# Design review: a nanobody against an HTH tetR-type domain-containing protein

The target was an HTH tetR-type domain-containing protein.

Target sequence: MPKIVDHDQRRLELVDATWRIIAKLGMEGATMREIAEEAGFANGALKPYFPTKDLLLTSAFGHVFNRTNQRIATMTEGLSGLAALRAFCAEVLPLDEERVNEARIVIPFWQKALNDPDMAALHSESMSQWHTTIAAHCAAARAAGEIKAPIRDAAVADHLLNMMLGAQVVVALSPAEHFSQDLSGQLENYLAMLAA

Starting nanobody, numbered sequentially along the chain: QVQLQESGGGLVQAGGSLRLSCAASGTVIRFFDMGWYRQAPGKQREWVAGIDITGYTDYADFVKGRFTISRDNAKNTVFLQMNSLKPEDTAVYYCNRDKDAFGWGFTPWGKGTQVTVSS

The structures and changes in binding described here were all computed, and none was measured.

## Round 1: Thr54Ala/Gly103Phe/Trp104Pro

Thr54Ala/Gly103Phe/Trp104Pro improved predicted binding over the starting design. In the binder's CDR3, Trp104 had covered target Phe61, Gly62, Phe65, Leu122 and Ser126, with a backbone hydrogen bond to Gln129. The new Phe103 took over part of that surface, lying against target Thr58, Phe61, Gly62 and Leu122, while Pro104 met target Asn66. In CDR2, Ala54 kept the threonine's contacts with target Tyr49 and Pro51.

An aromatic ring may reach this largely nonpolar patch more easily from position 103, although no mutation was tested alone. This design became the template, the base for further mutations.

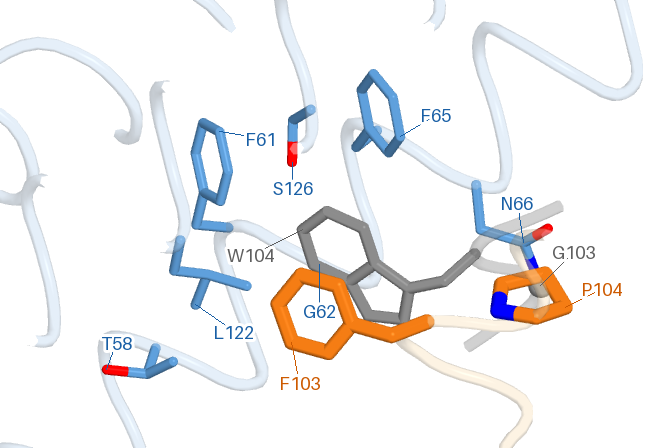
Trp104Pro and Gly103Phe near target Phe61, Gly62, Asn66 and Leu122, with old side chains in gray, new ones in orange and target residues in blue. Only one of the repeated predictions is pictured each time, with dashes for its possible hydrogen bonds; the text counts only contacts that most of the models share.

## Round 2: Phe31Leu/Asp33Pro/Phe103Ile

With Phe31Leu/Asp33Pro/Phe103Ile, the modelled interaction became much weaker. In CDR1, Leu31 retained target Thr58, Asp118 and Leu122 but no longer reached Leu55 or Met119, and Pro33 gave up the salt bridge to target Arg11. Ile103 stayed on its patch, exchanging target Thr58 for Phe65. Poorer hydrophobic filling and the missing charge pair could both have contributed. The template was kept.

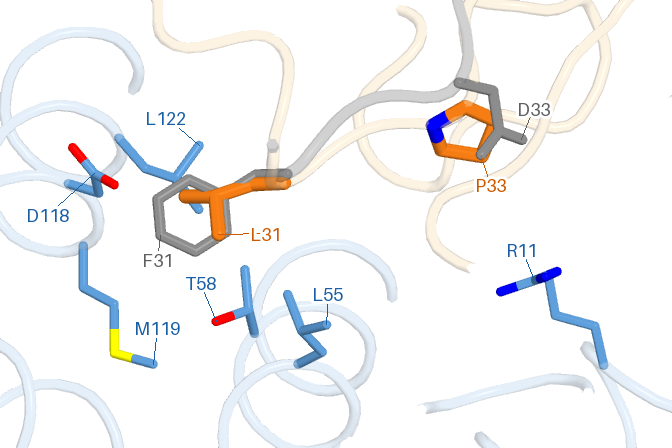
Phe31Leu and Asp33Pro with target Arg11, Leu55, Met119 and Leu122.

## Round 3: Ala101Pro

Ala101Pro was predicted to stabilize the complex. The proline preserved this CDR3 position's backbone hydrogen bond to target Asn66 and added packing against the helical target residues Asp8 and Leu12. Its ring probably supplied useful surface, and may also have held the loop near its bound shape. The mutation entered the template.

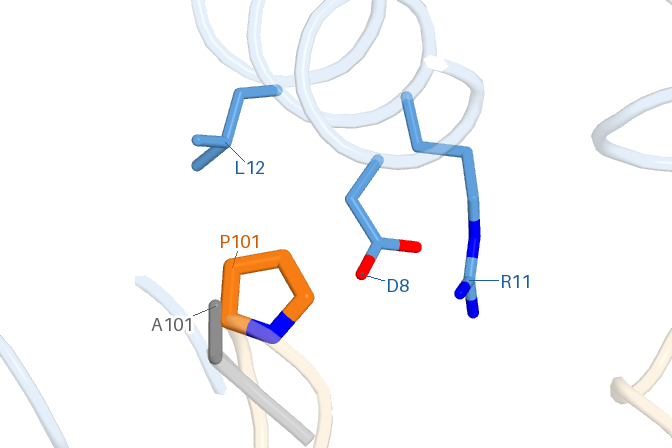
Ala101Pro beside target Asp8, Arg11 and Leu12.

## Round 4: Val28Tyr/Asp100Glu/Pro101Trp

Predicted binding was reduced by Val28Tyr/Asp100Glu/Pro101Trp. Binder Trp101 kept the contact with target Asp8 and the backbone bond to Asn66 but lost Leu12, and the neighboring binder Phe102 lost target His63. Tyr28 in CDR1 reached target Ala121 as well as Asp118, while Glu100 found no lasting partner. Replacing the compact proline with a bulky indole may have unsettled CDR3. None of these mutations was retained.

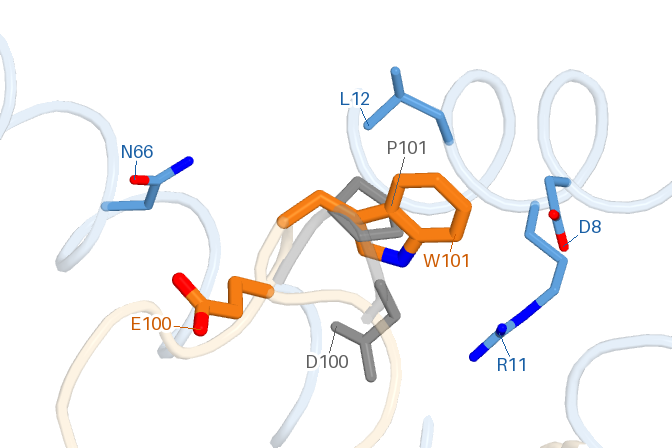
Pro101Trp and Asp100Glu with target Asp8, Arg11, Leu12 and Asn66.

## Round 5: Asp100Thr

Asp100Thr left predicted binding essentially unchanged. Both side chains only grazed target Arg11, which suggests that the negative charge at this CDR3 position contributed little. Binder Pro104 lost its contact with target Asn66 at no evident cost. The template kept Asp100.

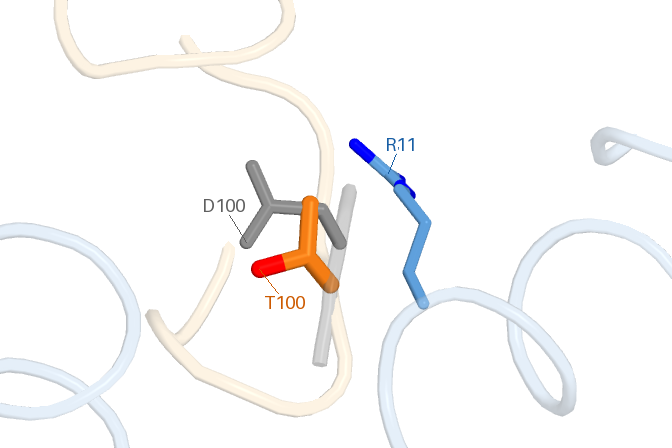
Asp100Thr next to target Arg11.

## Round 6: Asp52Ile/Phe102Leu/Pro104Asn

Asp52Ile/Phe102Leu/Pro104Asn was predicted to destabilize the complex. Binder Phe102 had sat between two helical stretches of the target, touching Arg11, Leu12 and Val15 on one and Ser59, Gly62 and His63 on the other, along with loop residue Phe50. Leucine lost target Phe50, Ser59 and Gly62, though it gained a backbone hydrogen bond with His63.

In CDR2, Ile52 replaced a hydrogen bond to target His7 with simple packing, while Asn104 in CDR3 formed a hydrogen bond to target Asn66. The new bonds apparently did not repay the losses, and the template stood.

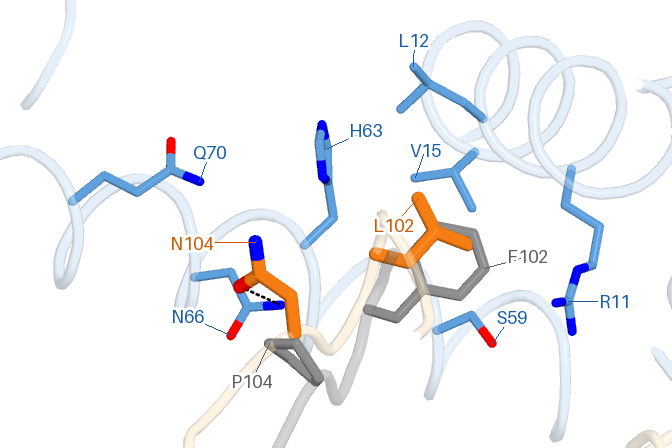
Phe102Leu and Pro104Asn among target Leu12, Val15, Ser59, His63 and Asn66.

## Round 7: Gly26Leu/Phe32Tyr/Phe102Tyr

Gly26Leu/Phe32Tyr/Phe102Tyr sharply reduced predicted binding. Contacts in CDR1 changed little: Leu26 had no steady partner, and Tyr32 rested on target Leu122 as phenylalanine had. In CDR3, however, Tyr102 lost target Arg11, Phe50 and His63, and binder Pro101 lost target Asp8. The site around position 102 may have had no room for a hydroxyl, although that mutation was not isolated. The set was discarded.

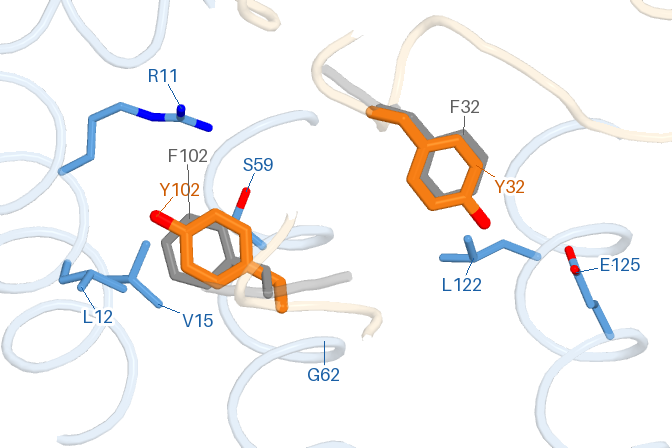
Phe102Tyr and Phe32Tyr with target Leu12, Val15, Ser59, Gly62 and Leu122.

## Round 8: Val28Ile/Phe31Tyr/Asp33Pro/Asp52Leu

The modelled interaction was far weaker after Val28Ile/Phe31Tyr/Asp33Pro/Asp52Leu. Ile28 still touched target Asp118, and Tyr31 traded packing on target Met119 for a hydrogen bond to its backbone. Pro33 again removed a salt bridge to target Arg11, and Leu52 touched target His7 without the former hydrogen bond. Binder Phe102 also lost target Phe50.

Binder Asp100 now paired with target Arg11, but this did not rescue the design. Asp33Pro, shared with round 2, was a reasonable suspect rather than a proven cause. The template did not change.

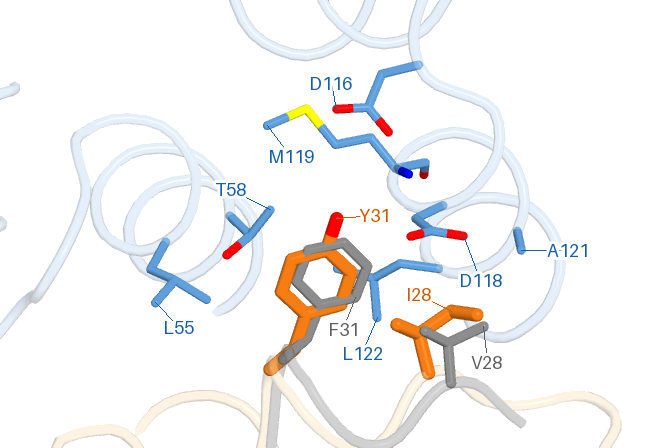
Phe31Tyr and Val28Ile against target Leu55, Thr58, Asp118, Met119 and Leu122.

## Round 9: Gly105Ile

Predicted binding was about the same with Gly105Ile. Neither residue made steady contact with the target from this CDR3 position, so the added hydrophobic side chain presumably had nothing to engage. Glycine remained in the template.

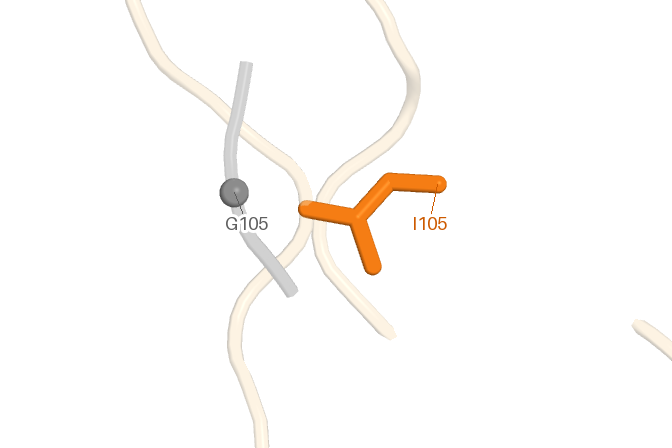
Gly105Ile, with no target residue near enough to be drawn.

## Round 10: Ala54Tyr

Ala54Tyr was predicted to destabilize the complex greatly. The tyrosine kept target Tyr49 and Pro51 and also reached Phe50. However, binder Ile53 and Phe102 both lost their contacts with that phenylalanine, and binder Asp52 lost its hydrogen bond to target His7. The large ring seems to have crowded the target loop, gaining its own contact at the expense of more useful ones. Ala54 was retained.

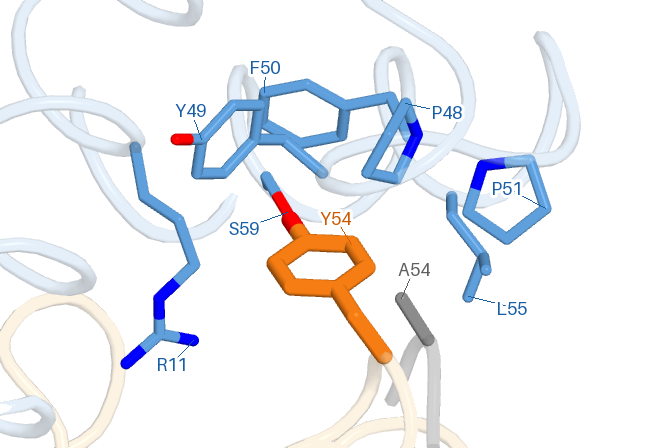
Ala54Tyr beside target Pro48, Tyr49, Phe50 and Pro51.

## Round 11: Arg30Gln/Asp33Glu/Asp52Asn/Tyr56Phe

Arg30Gln/Asp33Glu/Asp52Asn/Tyr56Phe greatly reduced predicted binding. In the template, Arg30 had formed salt bridges with target Asp116 and Asp118, Asp33 had paired with target Arg11, and Asp52 and Tyr56 had engaged target His7. The variant could not be placed reliably on the target, so its contacts could not explain the result. Disturbing several polar groups across CDR1 and CDR2 at once was a plausible cause. The template was kept.

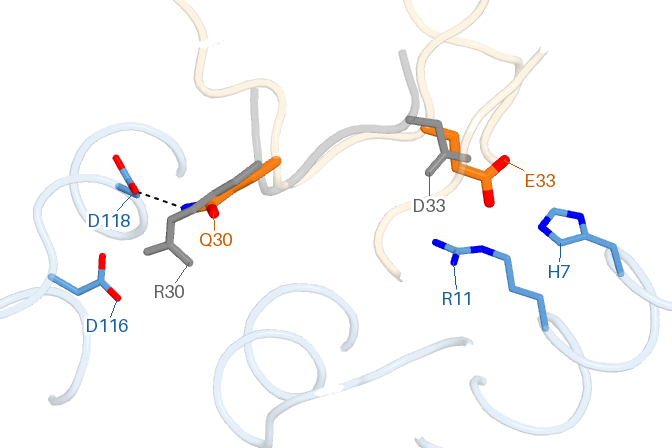
Arg30Gln and Asp33Glu with target His7, Arg11, Asp116 and Asp118.

## Round 12: Phe102Pro

On its own, Phe102Pro made the modelled interaction much weaker. Of the target surface that the phenyl ring had covered, proline touched only Gly62. Binder Pro101 also lost target Asp8 and Leu12 and its backbone bond to Asn66. Proline probably both emptied the site between the helices and distorted CDR3, which a new salt bridge from binder Asp52 to target Arg11 could not offset. Phe102 stayed.

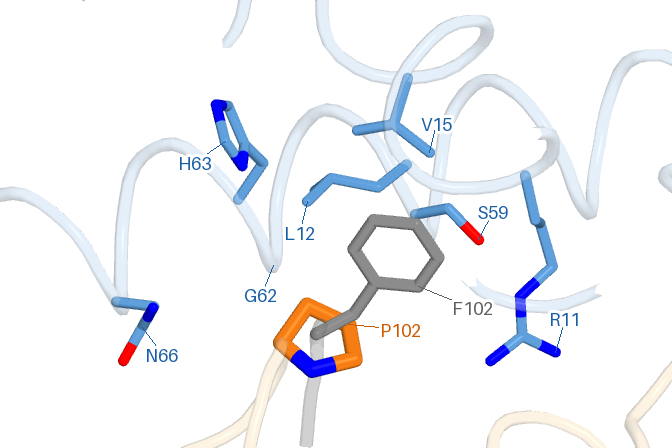
Phe102Pro amid target Arg11, Leu12, Val15, Ser59, Gly62 and His63.

## Round 13: Tyr56Arg/Asp98Ile/Asp100Thr/Thr107Ala

The modelled interaction grew stronger with Tyr56Arg/Asp98Ile/Asp100Thr/Thr107Ala. In CDR2, Arg56 kept the tyrosine's packing on target His7 and added hydrogen bonds to that histidine and to the backbone of target Pro48. Meanwhile, binder Asp52 lost its bond to target His7, and Ala54 lost target Tyr49. In CDR3, positions 98 and 107 had no steady target contact before or after, and Thr100 only brushed target Arg11.

The long, hydrogen-bond-donating arginine offered the most visible explanation, particularly as Asp100Thr alone had been neutral, but indirect effects from positions 98 and 107 could not be excluded. All four mutations joined the template.

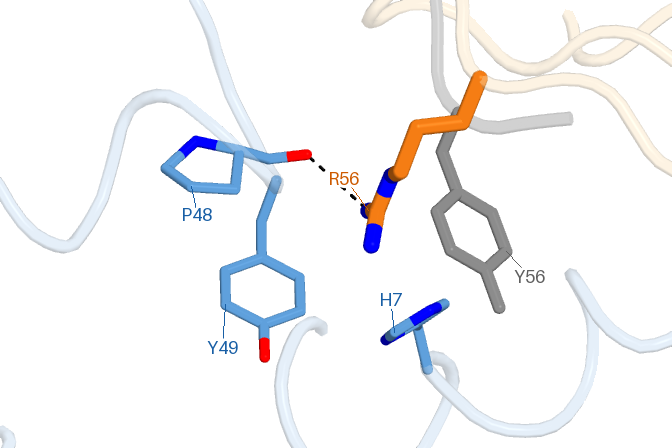
Tyr56Arg with target His7, Pro48 and Tyr49.

## Round 14: Phe32Ile/Phe102Trp/Pro104Ile

Phe32Ile/Phe102Trp/Pro104Ile reduced predicted binding. Binder Ile32 no longer reached target Leu122. Trp102 occupied much the same site as phenylalanine, losing target Leu12 and gaining Phe50, while Ile104 touched target Phe65 instead of Asn66. The cost could have come from the missing CDR1 ring, the altered CDR3 fit or both. Nothing was carried forward.

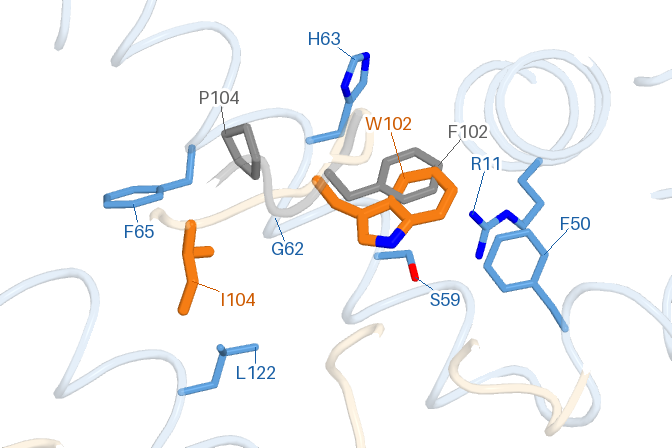
Phe102Trp and Pro104Ile near target Arg11, Phe50, His63 and Phe65.

## Round 15: Ala54Met/Asp58Pro/Thr100Gly/Phe102Leu

Predicted binding fell steeply with Ala54Met/Asp58Pro/Thr100Gly/Phe102Leu. In CDR2, Met54 spread from target Pro51 onto Pro48 and Tyr49, and Pro58 touched target Lys3 and Ile4 but lacked the aspartate's hydrogen bond to the Lys3 backbone.

In CDR3, Gly100 and Leu102 made only glancing contacts, Phe103 lost target Gly62, and Pro104 lost target Asn66. The loop appeared to have loosened, perhaps because a smaller anchor came together with a flexible glycine. Bulk at position 54 may also have hurt, as in round 10. The template stood.

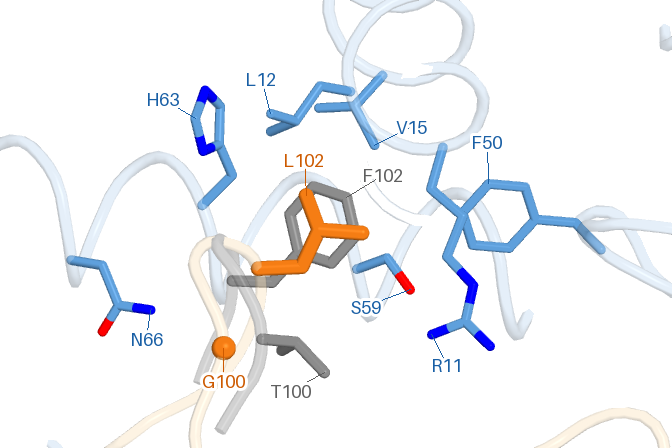
Phe102Leu and Thr100Gly with target Arg11, Val15, Ser59, His63 and Asn66.

## Round 16: Gly105Ile

Gly105Ile, now made in the round 13 template, had no appreciable effect on predicted binding. The position again lacked a steady target partner, and the loss of a contact between framework Trp47 and target Met1 carried no evident penalty. The mutation was not adopted.

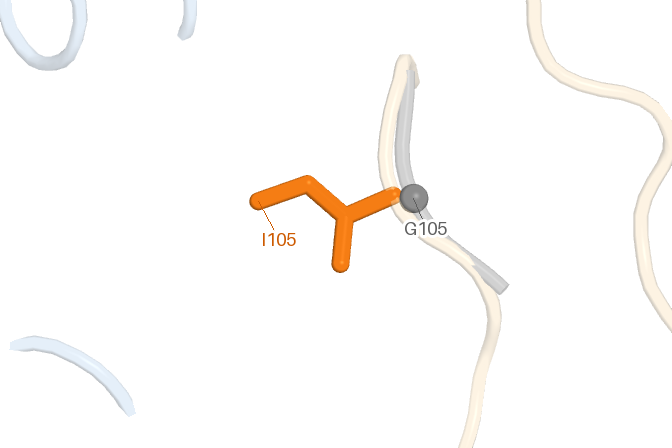
Gly105Ile, with no target residue within drawing distance.

## Round 17: Phe32Val/Asp33Lys/Asp58Glu

Phe32Val/Asp33Lys/Asp58Glu was predicted to destabilize the complex. Val32 lost target Leu122, as isoleucine had. Lys33 rested on target Ile4 and could not pair with the positively charged Arg11, although binder Asp52 took up that role, possibly softening the loss. Glu58 hydrogen-bonded to the target backbone at Ile4 instead of Lys3. The two CDR1 mutations seemed the likelier causes, and the template was kept.

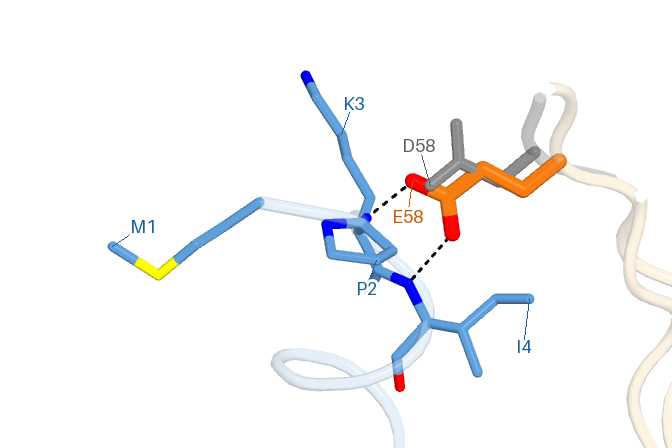
Asp58Glu alongside target Met1, Pro2, Lys3 and Ile4.

## The final design and what the target wants

The best design was the round 13 template, carrying Thr54Ala/Tyr56Arg/Asp98Ile/Asp100Thr/Ala101Pro/Gly103Phe/Trp104Pro/Thr107Ala. Its predicted binding was greatly improved over the start, and its interface was modelled with confidence.

Final sequence: QVQLQESGGGLVQAGGSLRLSCAASGTVIRFFDMGWYRQAPGKQREWVAGIDIAGRTDYADFVKGRFTISRDNAKNTVFLQMNSLKPEDTAVYYCNRIKTPFFPGFAPWGKGTQVTVSS

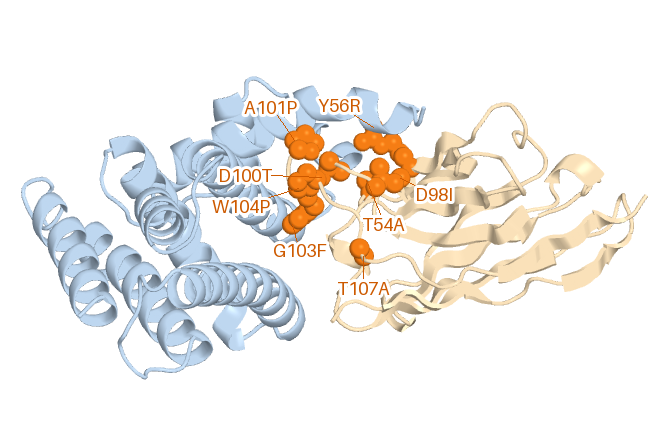
The whole final complex, with the target in pale blue, the binder in pale orange and side chains that differ from the start as orange spheres.

The predictions favored a Pro101, Phe102, Phe103 and Pro104 core in CDR3. Pro101, against target Asp8 and Leu12, was the only gain shown in isolation. Phe102 filled the site between target helices, and every design with leucine, tyrosine, tryptophan or proline there fared worse, though only proline was tested alone. Phe103 covered target Gly62 and Leu122.

In CDR1, the favored designs kept phenylalanines at positions 31 and 32 around target Leu122, along with complementary charges: Arg30 for target Asp116 and Asp118, and Asp33 for target Arg11. In CDR2, they had a small residue at position 54 and hydrogen bonds from Arg56 and Asp58 to the target. Most of these preferences rested on combined mutations.

The predictions argued against bulk at position 54, replacing the interface phenylalanines, and breaking the CDR1 salt bridges. Swapping aspartate for threonine at position 100, or adding a hydrophobic side chain at position 105, made little difference to predicted binding.